A nanobody at the surface of LSm6

The target was the U6 snRNA-associated Sm-like protein LSm6: MSLRKQTPSDFLKQIIGRPVVVKLNSGVDYRGVLACLDGYMNIALEQTEEYVNGQLKNKYGDAFIQGNNVLRLCLKKKTKKPTIF

The starting binder was a nanobody of 125 residues: QVQLVESGGGVVQPGRSLRLSCAASGSVDGIVIMGWYRQAPGKQRELVASIEVGSGKTNYADSVKGRFTISRDNSKNTMYLQMNSLKPEDTAVYYCYAVVYRDDDEDERSLYKYWGQGTQVTVSS

Co-folded model of the target and the binder:
């Protein structure tokens, strides 16, 4: 039984509910849980934190980010499994 | 690593039609969304239309519904915006955009947004 290779479009479906980093054209980063992403790249986040120059500046609950300001949307890095001695 | 080139802009009288084209080149296999924004003088860029590559799902701003149609030629990685019944308020620079999936490895999976240079549409008598 072979599994279908994950496509770029499959990523759109799978990223909802995941921890993400939204990087704006301005250089500001928002980190949160992705609640919604639309065809204009408008983004709704939950548990949102604002970072400027790598420093946490604000915390928000729900946030909306207009797609025209978005540079990129990244999945947050997975935590590597700890080494067991 | 994706380049977008718009064409088809121009000056037309109210009530006429124009068709904009946006040709994508480079790493086009990762394109998941294409669309159009526009920017009138003194305003922020605003949504016009979008199309999802895989599903073909389209979205339109209320101001253009029933007048504009977005479409895509899958074989040429070219997107079109058919603009009918043009009004003076449609005057703007129209920007093509693409949302591109990148996967350097699992830790770097991301969506990038690329813009074209814009094409002027002017609707005036």
């Amino acid at each position: 039984m072979s599994l279908r290779k994950q496509t770029p479009s499959d990523f759109l479906k799978q990223i909802i509910g995941r921890p993400v980093v939204v990087k704006l054209n301005s250089g500001v980063d928002y980190r949160g849980v992705l609640a919604c992403l639309d065809g204009y790249m408008n983004i709704a986040l939950e548990q949102t934190e604002e970072y400027v120059n790598g420093q946490l500046k604000n915390k928000y609950g729900d946030a909306f980010i207009q797609g025209n300001n978005v540079l990129r949307l990244c999945l947050k890095k997975k935590t590597k499994k700890p080494t067991i001695f | 690593q994706v380049q977008l080139v718009e064409s088809g802009g121009g000056v037309v009288q109210p009530g006429r039609s124009l068709r904009l084209s946006c040709a994508a080149s480079g790493s086009v296999d990762g394109i998941v969304i294409m669309g159009w924004y526009r920017q009138a003088p003194g305003k922020q860029r605003e949504l016009v239309a979008s199309i999802e590559v895989g599903s073909g799902k389209t979205n339109y701003a209320d101001s253009v519904k029933g007048r504009f149609t977005i479409s895509r030629d899958n074989s040429k990685n070219t997107m079109y915006l058919q603009m009918n019944s043009l009004k003076p308020e449609d005057t703007a620079v129209y920007y093509c955009y693409a949302v591109v999936y990148r996967d350097d490895d699992e830790d770097e999976r991301s969506l990038y947004k690329y813009w074209g240079q814009g094409t002027q549409v002017t609707v005036s008598s």

The site combined a helix bearing target P8, F11 and L12, a patch around G39, Y40 and M41, and a strand from L71 to L75. The binder's CDR3 paired with that strand through backbone hydrogen bonds, while CDR2 and the framework surrounded target Y40. Numbering is sequential along each chain and follows no antibody scheme.

All structures and outcomes here were computed rather than measured. Each candidate was made from the best design so far, called the template, and compared with it.

The first candidate carried S110->L, at a CDR3 serine resting against target C74. With this mutation, predicted affinity fell sharply. Leucine still touched C74, and although the loop gained bonds to target K77, binder E108 lost its salt bridge to target R72. These shifts did not clearly explain so large a loss.

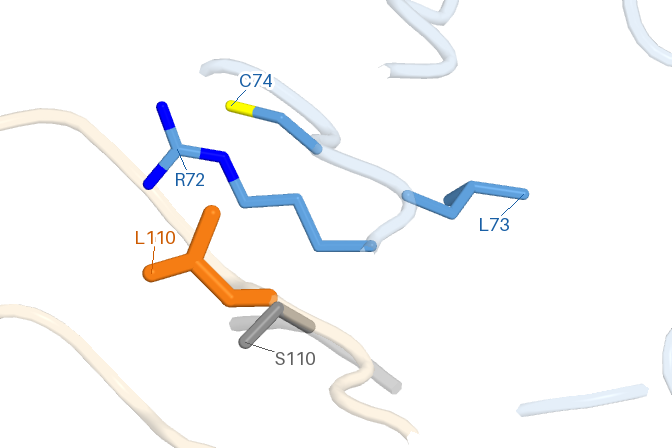
S110->L beside target R72, L73 and C74, with the old side chain gray, the new one orange and target residues blue. Throughout, dashed lines are the polar contacts of just the one model drawn; the text counts only contacts that most of the models share.

S50->N replaced a CDR2 serine lying against target G39 and Y40. It yielded a binder predicted to grip less firmly than the template. Asparagine only grazed those residues, and binder Y37 lost its hold on target N68. A polar amide was probably a poor partner for this glycine and aromatic ring.

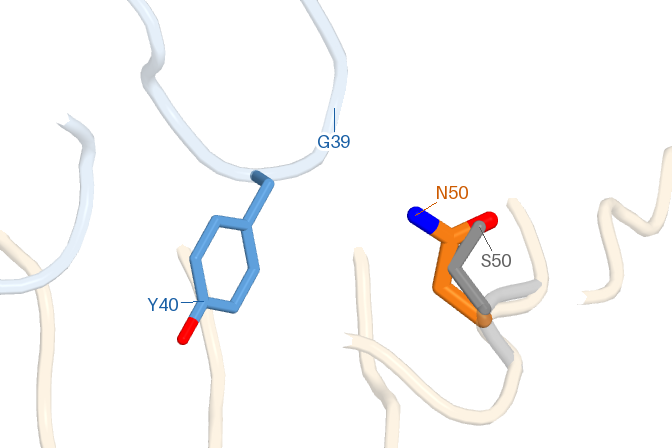
S50->N near target G39 and Y40, with the old binder laid onto the new pose.

Y101->H altered a CDR3 tyrosine that touched P8 and F11 on the target helix. Given this mutation, the nanobody was expected to bind worse. Histidine kept F11 but lost P8, suggesting that the smaller, more polar ring covered this nonpolar surface less well.

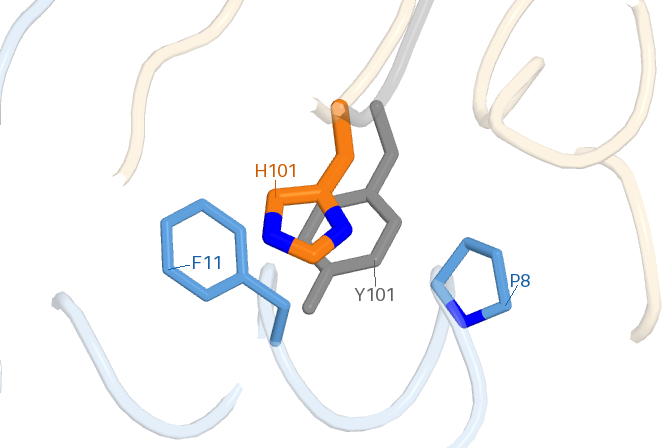
Y101->H with target P8 and F11.

Binder Y97, at the base of CDR3, hydrogen bonded to the backbone of target G39. Taken on its own, Y97->H appeared to disfavor binding in the model. Histidine made no lasting contact, presumably for lack of reach, and binder Y37 again let go of target N68.

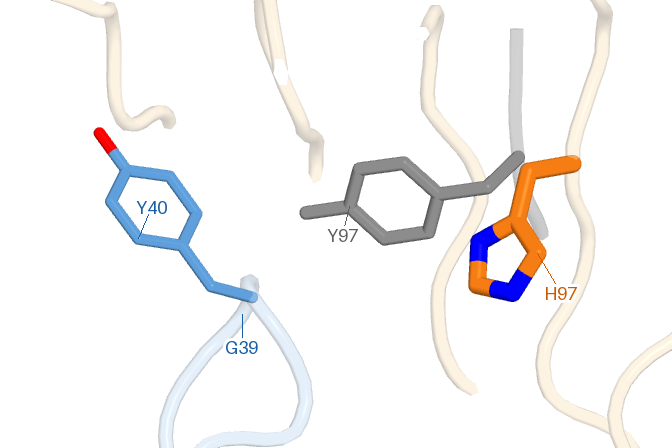
Y97->H with target G39 and Y40.

Y101->D + R109->T changed the tyrosine on target P8 and F11 together with an arginine that touched F11, bonded backbone to backbone with L75 and lay near the like charge of target R18. The pair seemed to hurt predicted binding. Aspartate touched only F11, while threonine kept the backbone bond and leaned on L75. Losing the aromatic ring was a plausible cause, though the two effects could not be separated.

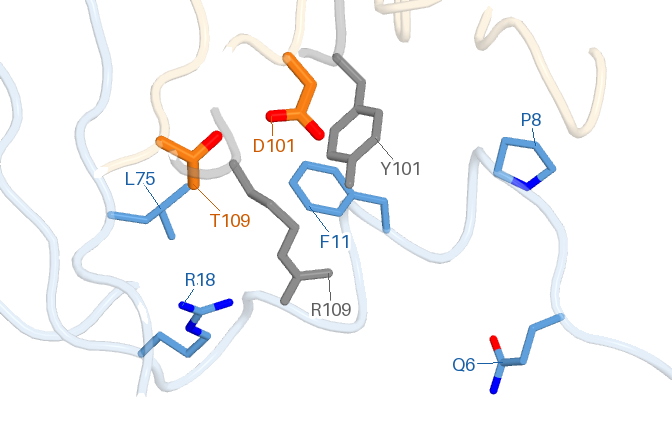
Y101->D + R109->T among target P8, F11, R18 and L75.

S110->Q + K113->R replaced the serine on target C74 and a CDR3 lysine that lay against M41, hydrogen bonded to the backbones of Y40 and G67, and paired with L71. Computed affinity held steady. Both new residues preserved the old contacts, and arginine also leaned on L71. Unless the effects cancelled, position 110 could accept a longer side chain that was polar.

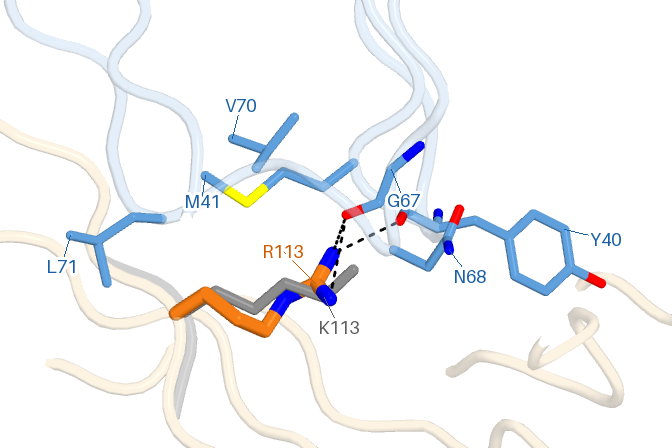
K113->R among target Y40, M41, G67 and L71.

G54->H added a side chain to a CDR2 glycine that just brushed target S9. The resulting binder was predicted to hold about as firmly as the template. Histidine also only skimmed S9, so the position seemed peripheral.

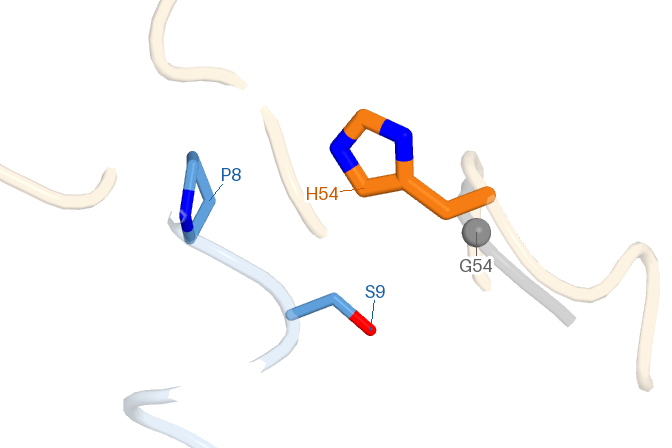
G54->H near target P8 and S9.

L111->E changed a CDR3 leucine that nestled among target F11, L12 and L73 and paired with the backbone of L73. With it, the nanobody was expected to bind far worse. No reliable bound arrangement emerged, so new contacts could not be assigned. Burying a carboxylate among hydrophobic side chains would probably cost hydration with little in return.

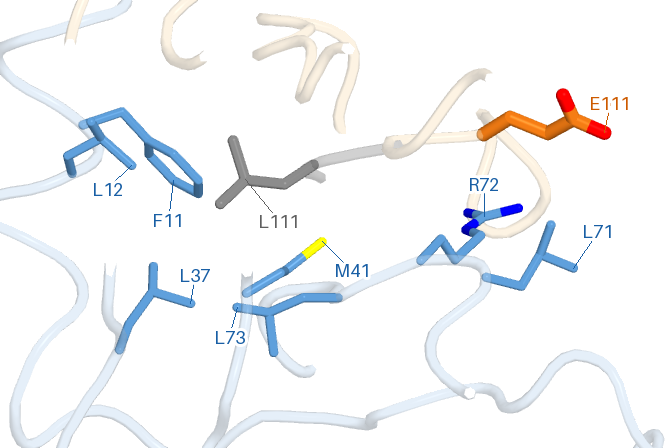
L111->E, laid onto the earlier design's pose, among target F11, L12, M41 and L73.

E106->R reversed the charge of a CDR3 residue that had no persistent contact with the target. By itself, it appeared neutral for predicted binding. Arginine found no partner either, which probably explained why the charge mattered little.

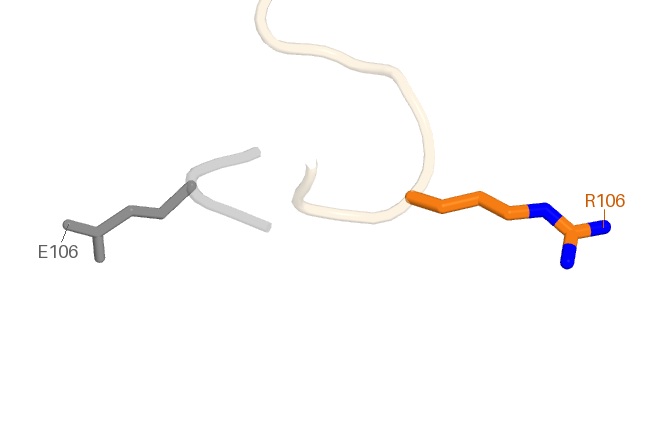
E106->R, with the old binder laid onto the new pose and no target residue close enough to draw.

L111->F returned to the leucine among target F11, L12 and L73. The mutation seemed to hurt modelled binding badly. Phenylalanine kept those contacts and the backbone bond, but binder V32 and I33 both lost target L12. The larger, rigid ring may have displaced its neighbors. Read alongside the glutamate, this suggested a pocket selective for shape as well as hydrophobicity.

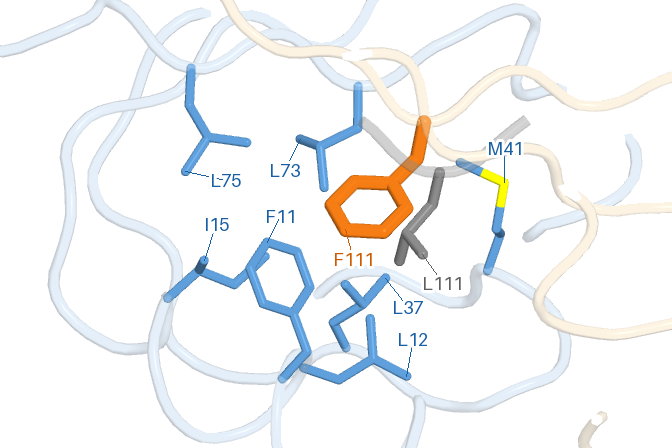
L111->F among target F11, L12, I15, M41 and L73.

Y97->S shortened the tyrosine that bonded to the backbone of target G39. Predicted affinity dropped. Serine had no stable contact, and binder Y37 lost target N68, as it had with histidine at 97. A hydroxyl evidently needed the length of the tyrosine ring to deliver it.

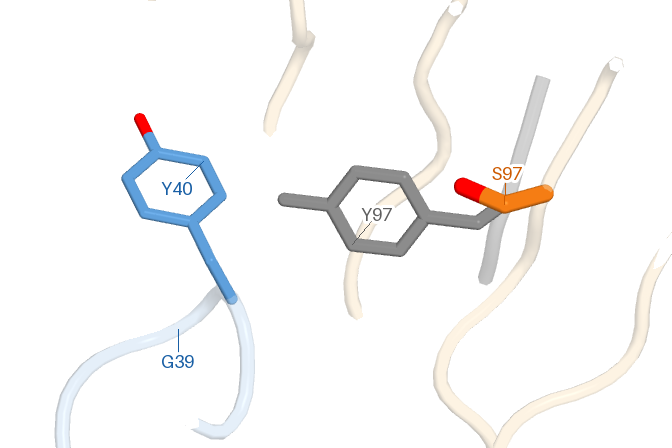
Y97->S with target G39 and Y40.

K113->M removed the charge from the lysine that lay on target M41 and bonded to the backbones of Y40, G67 and L71. It gave a binder predicted to grip more firmly, and this became the template. Methionine surrendered the side-chain hydrogen bonds but kept the L71 pairing and settled against M41 and G67. Nearby, binder Y37, L111 and W115 gained contact with target Y40, M41 and N68, respectively. Since arginine had brought no evident gain, the hydrogen bonds of a positive group may not have repaid the cost of shielding it from water.

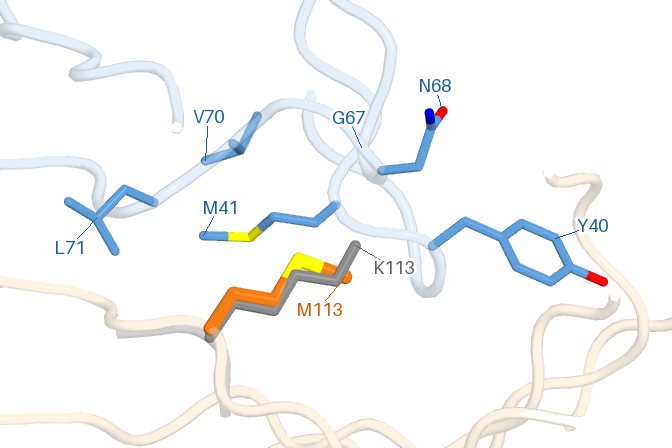
K113->M among target Y40, M41, G67 and L71.

D107->N neutralized a CDR3 aspartate that rested against target K77. The nanobody was expected to bind no differently, so the template kept its aspartate. Asparagine bonded to K77 backbone to backbone, while binder D103 and D104 formed salt bridges with target K77 and R72. The acidic loop apparently had other charges to offer.

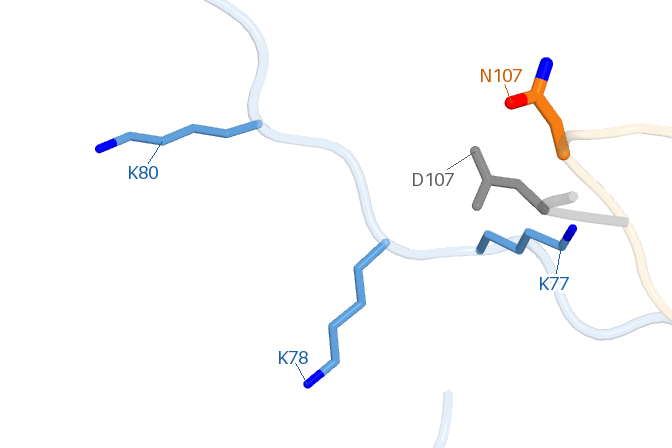
D107->N near target K77, K78 and K80.

V32->L enlarged a CDR1 valine touching target P8 and L12. Alone, it appeared to leave computed binding about where it was, and it was not retained. Leucine met the same residues, so its extra carbon seemed to add little.

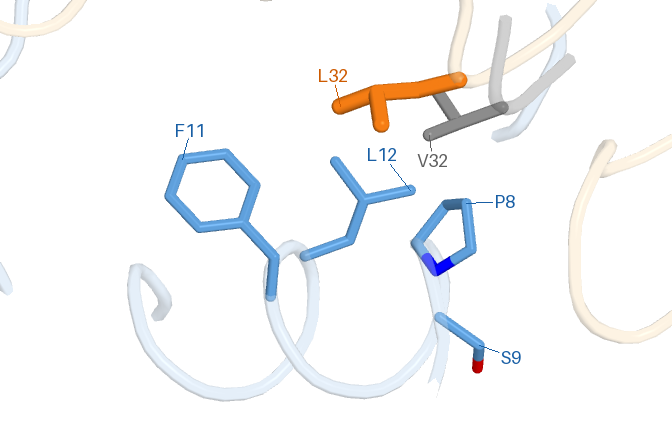
V32->L against target P8, F11 and L12.

V32->M + S50->F combined a mutation at that valine with one at the serine on target G39 and Y40. The pair seemed to help predicted binding, and both entered the template. Methionine reached target L3, P8 and F11, and phenylalanine lay against G39 and Y40. Binder E52 gained a hydrogen bond to target S9, while binder Y101 lost P8. A flexible chain along the helix and an aromatic ring beside Y40 were both plausible contributors, but neither was tested alone.

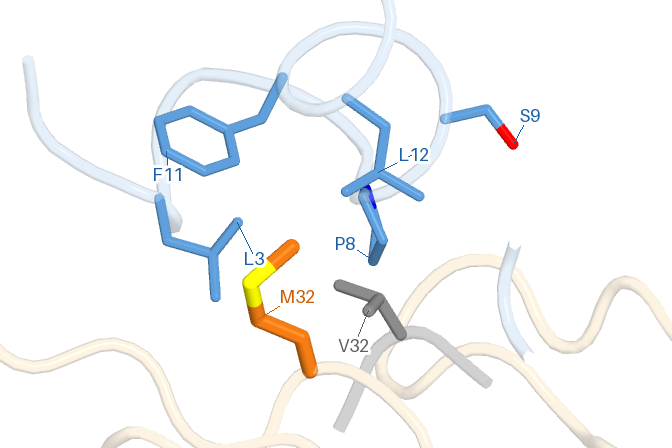
V32->M with target L3, P8, F11 and L12.

I31->V trimmed a CDR1 residue that had no regular contact with the target. Modelled affinity stayed about level, and isoleucine remained in the template. Valine likewise stood clear of the interface.

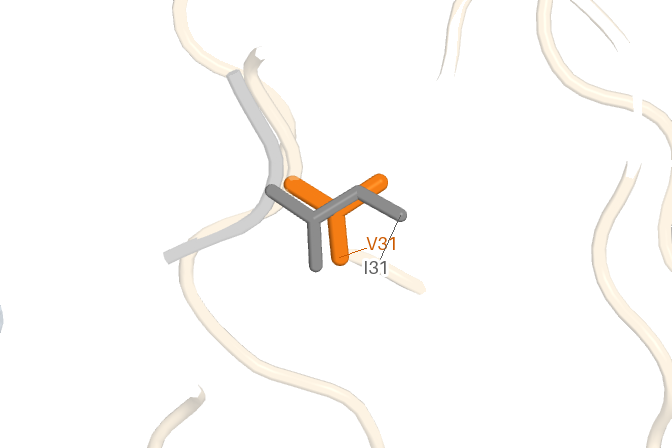
I31->V, with no target residue close enough to draw.

R109->E reversed the charge of the CDR3 arginine, which in this template lay against target L75 and K77 and paired with the L75 backbone. It produced a binder predicted to hold more tightly, and became the template. Glutamate preserved those contacts and added a salt bridge to target R18, so charge complementarity was the likely reason. Threonine had removed the positive charge earlier, but it could form no such bridge and had come with a second mutation.

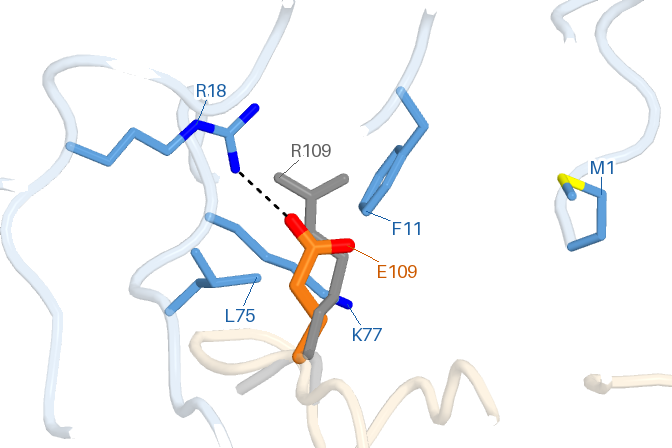
R109->E among target F11, R18, L75 and K77.

The best design overall carried V32->M + S50->F + R109->E + K113->M. Its interface was modelled with confidence, and it was predicted to bind far better than the starting nanobody.

Its sequence was: QVQLVESGGGVVQPGRSLRLSCAASGSVDGIMIMGWYRQAPGKQRELVAFIEVGSGKTNYADSVKGRFTISRDNSKNTMYLQMNSLKPEDTAVYYCYAVVYRDDDEDEESLYMYWGQGTQVTVSS

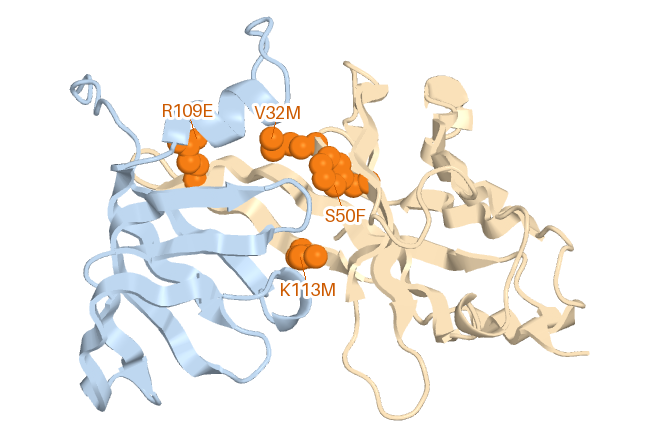
The final complex, with the target pale blue, the binder pale orange and side chains that differ from the start as orange spheres.

For this target, the predictions favored a CDR3 paired with the strand at L71, L73 and L75, with each side chain suited to its surroundings. That meant leucine at binder 111 for the pocket by target F11 and L73, uncharged methionine at 113 against target M41, and glutamate at 109 facing target R18. They also favored tyrosine at binder 97 to reach the backbone of target G39, and tyrosine at 101 against target F11. Methionine at binder 32 on the helix and phenylalanine at 50 beside target Y40 were supported only as a pair.

The predictions argued most strongly against glutamate or phenylalanine at binder 111 and leucine at 110, and also against shorter residues at 97 or 101 and asparagine at 50. Binder positions 31, 54, 106 and 107 were indifferent to the mutations tried. The favored binder met the target's nonpolar center with well-fitted, uncharged side chains and offered acidic ones to the basic residues at its rim.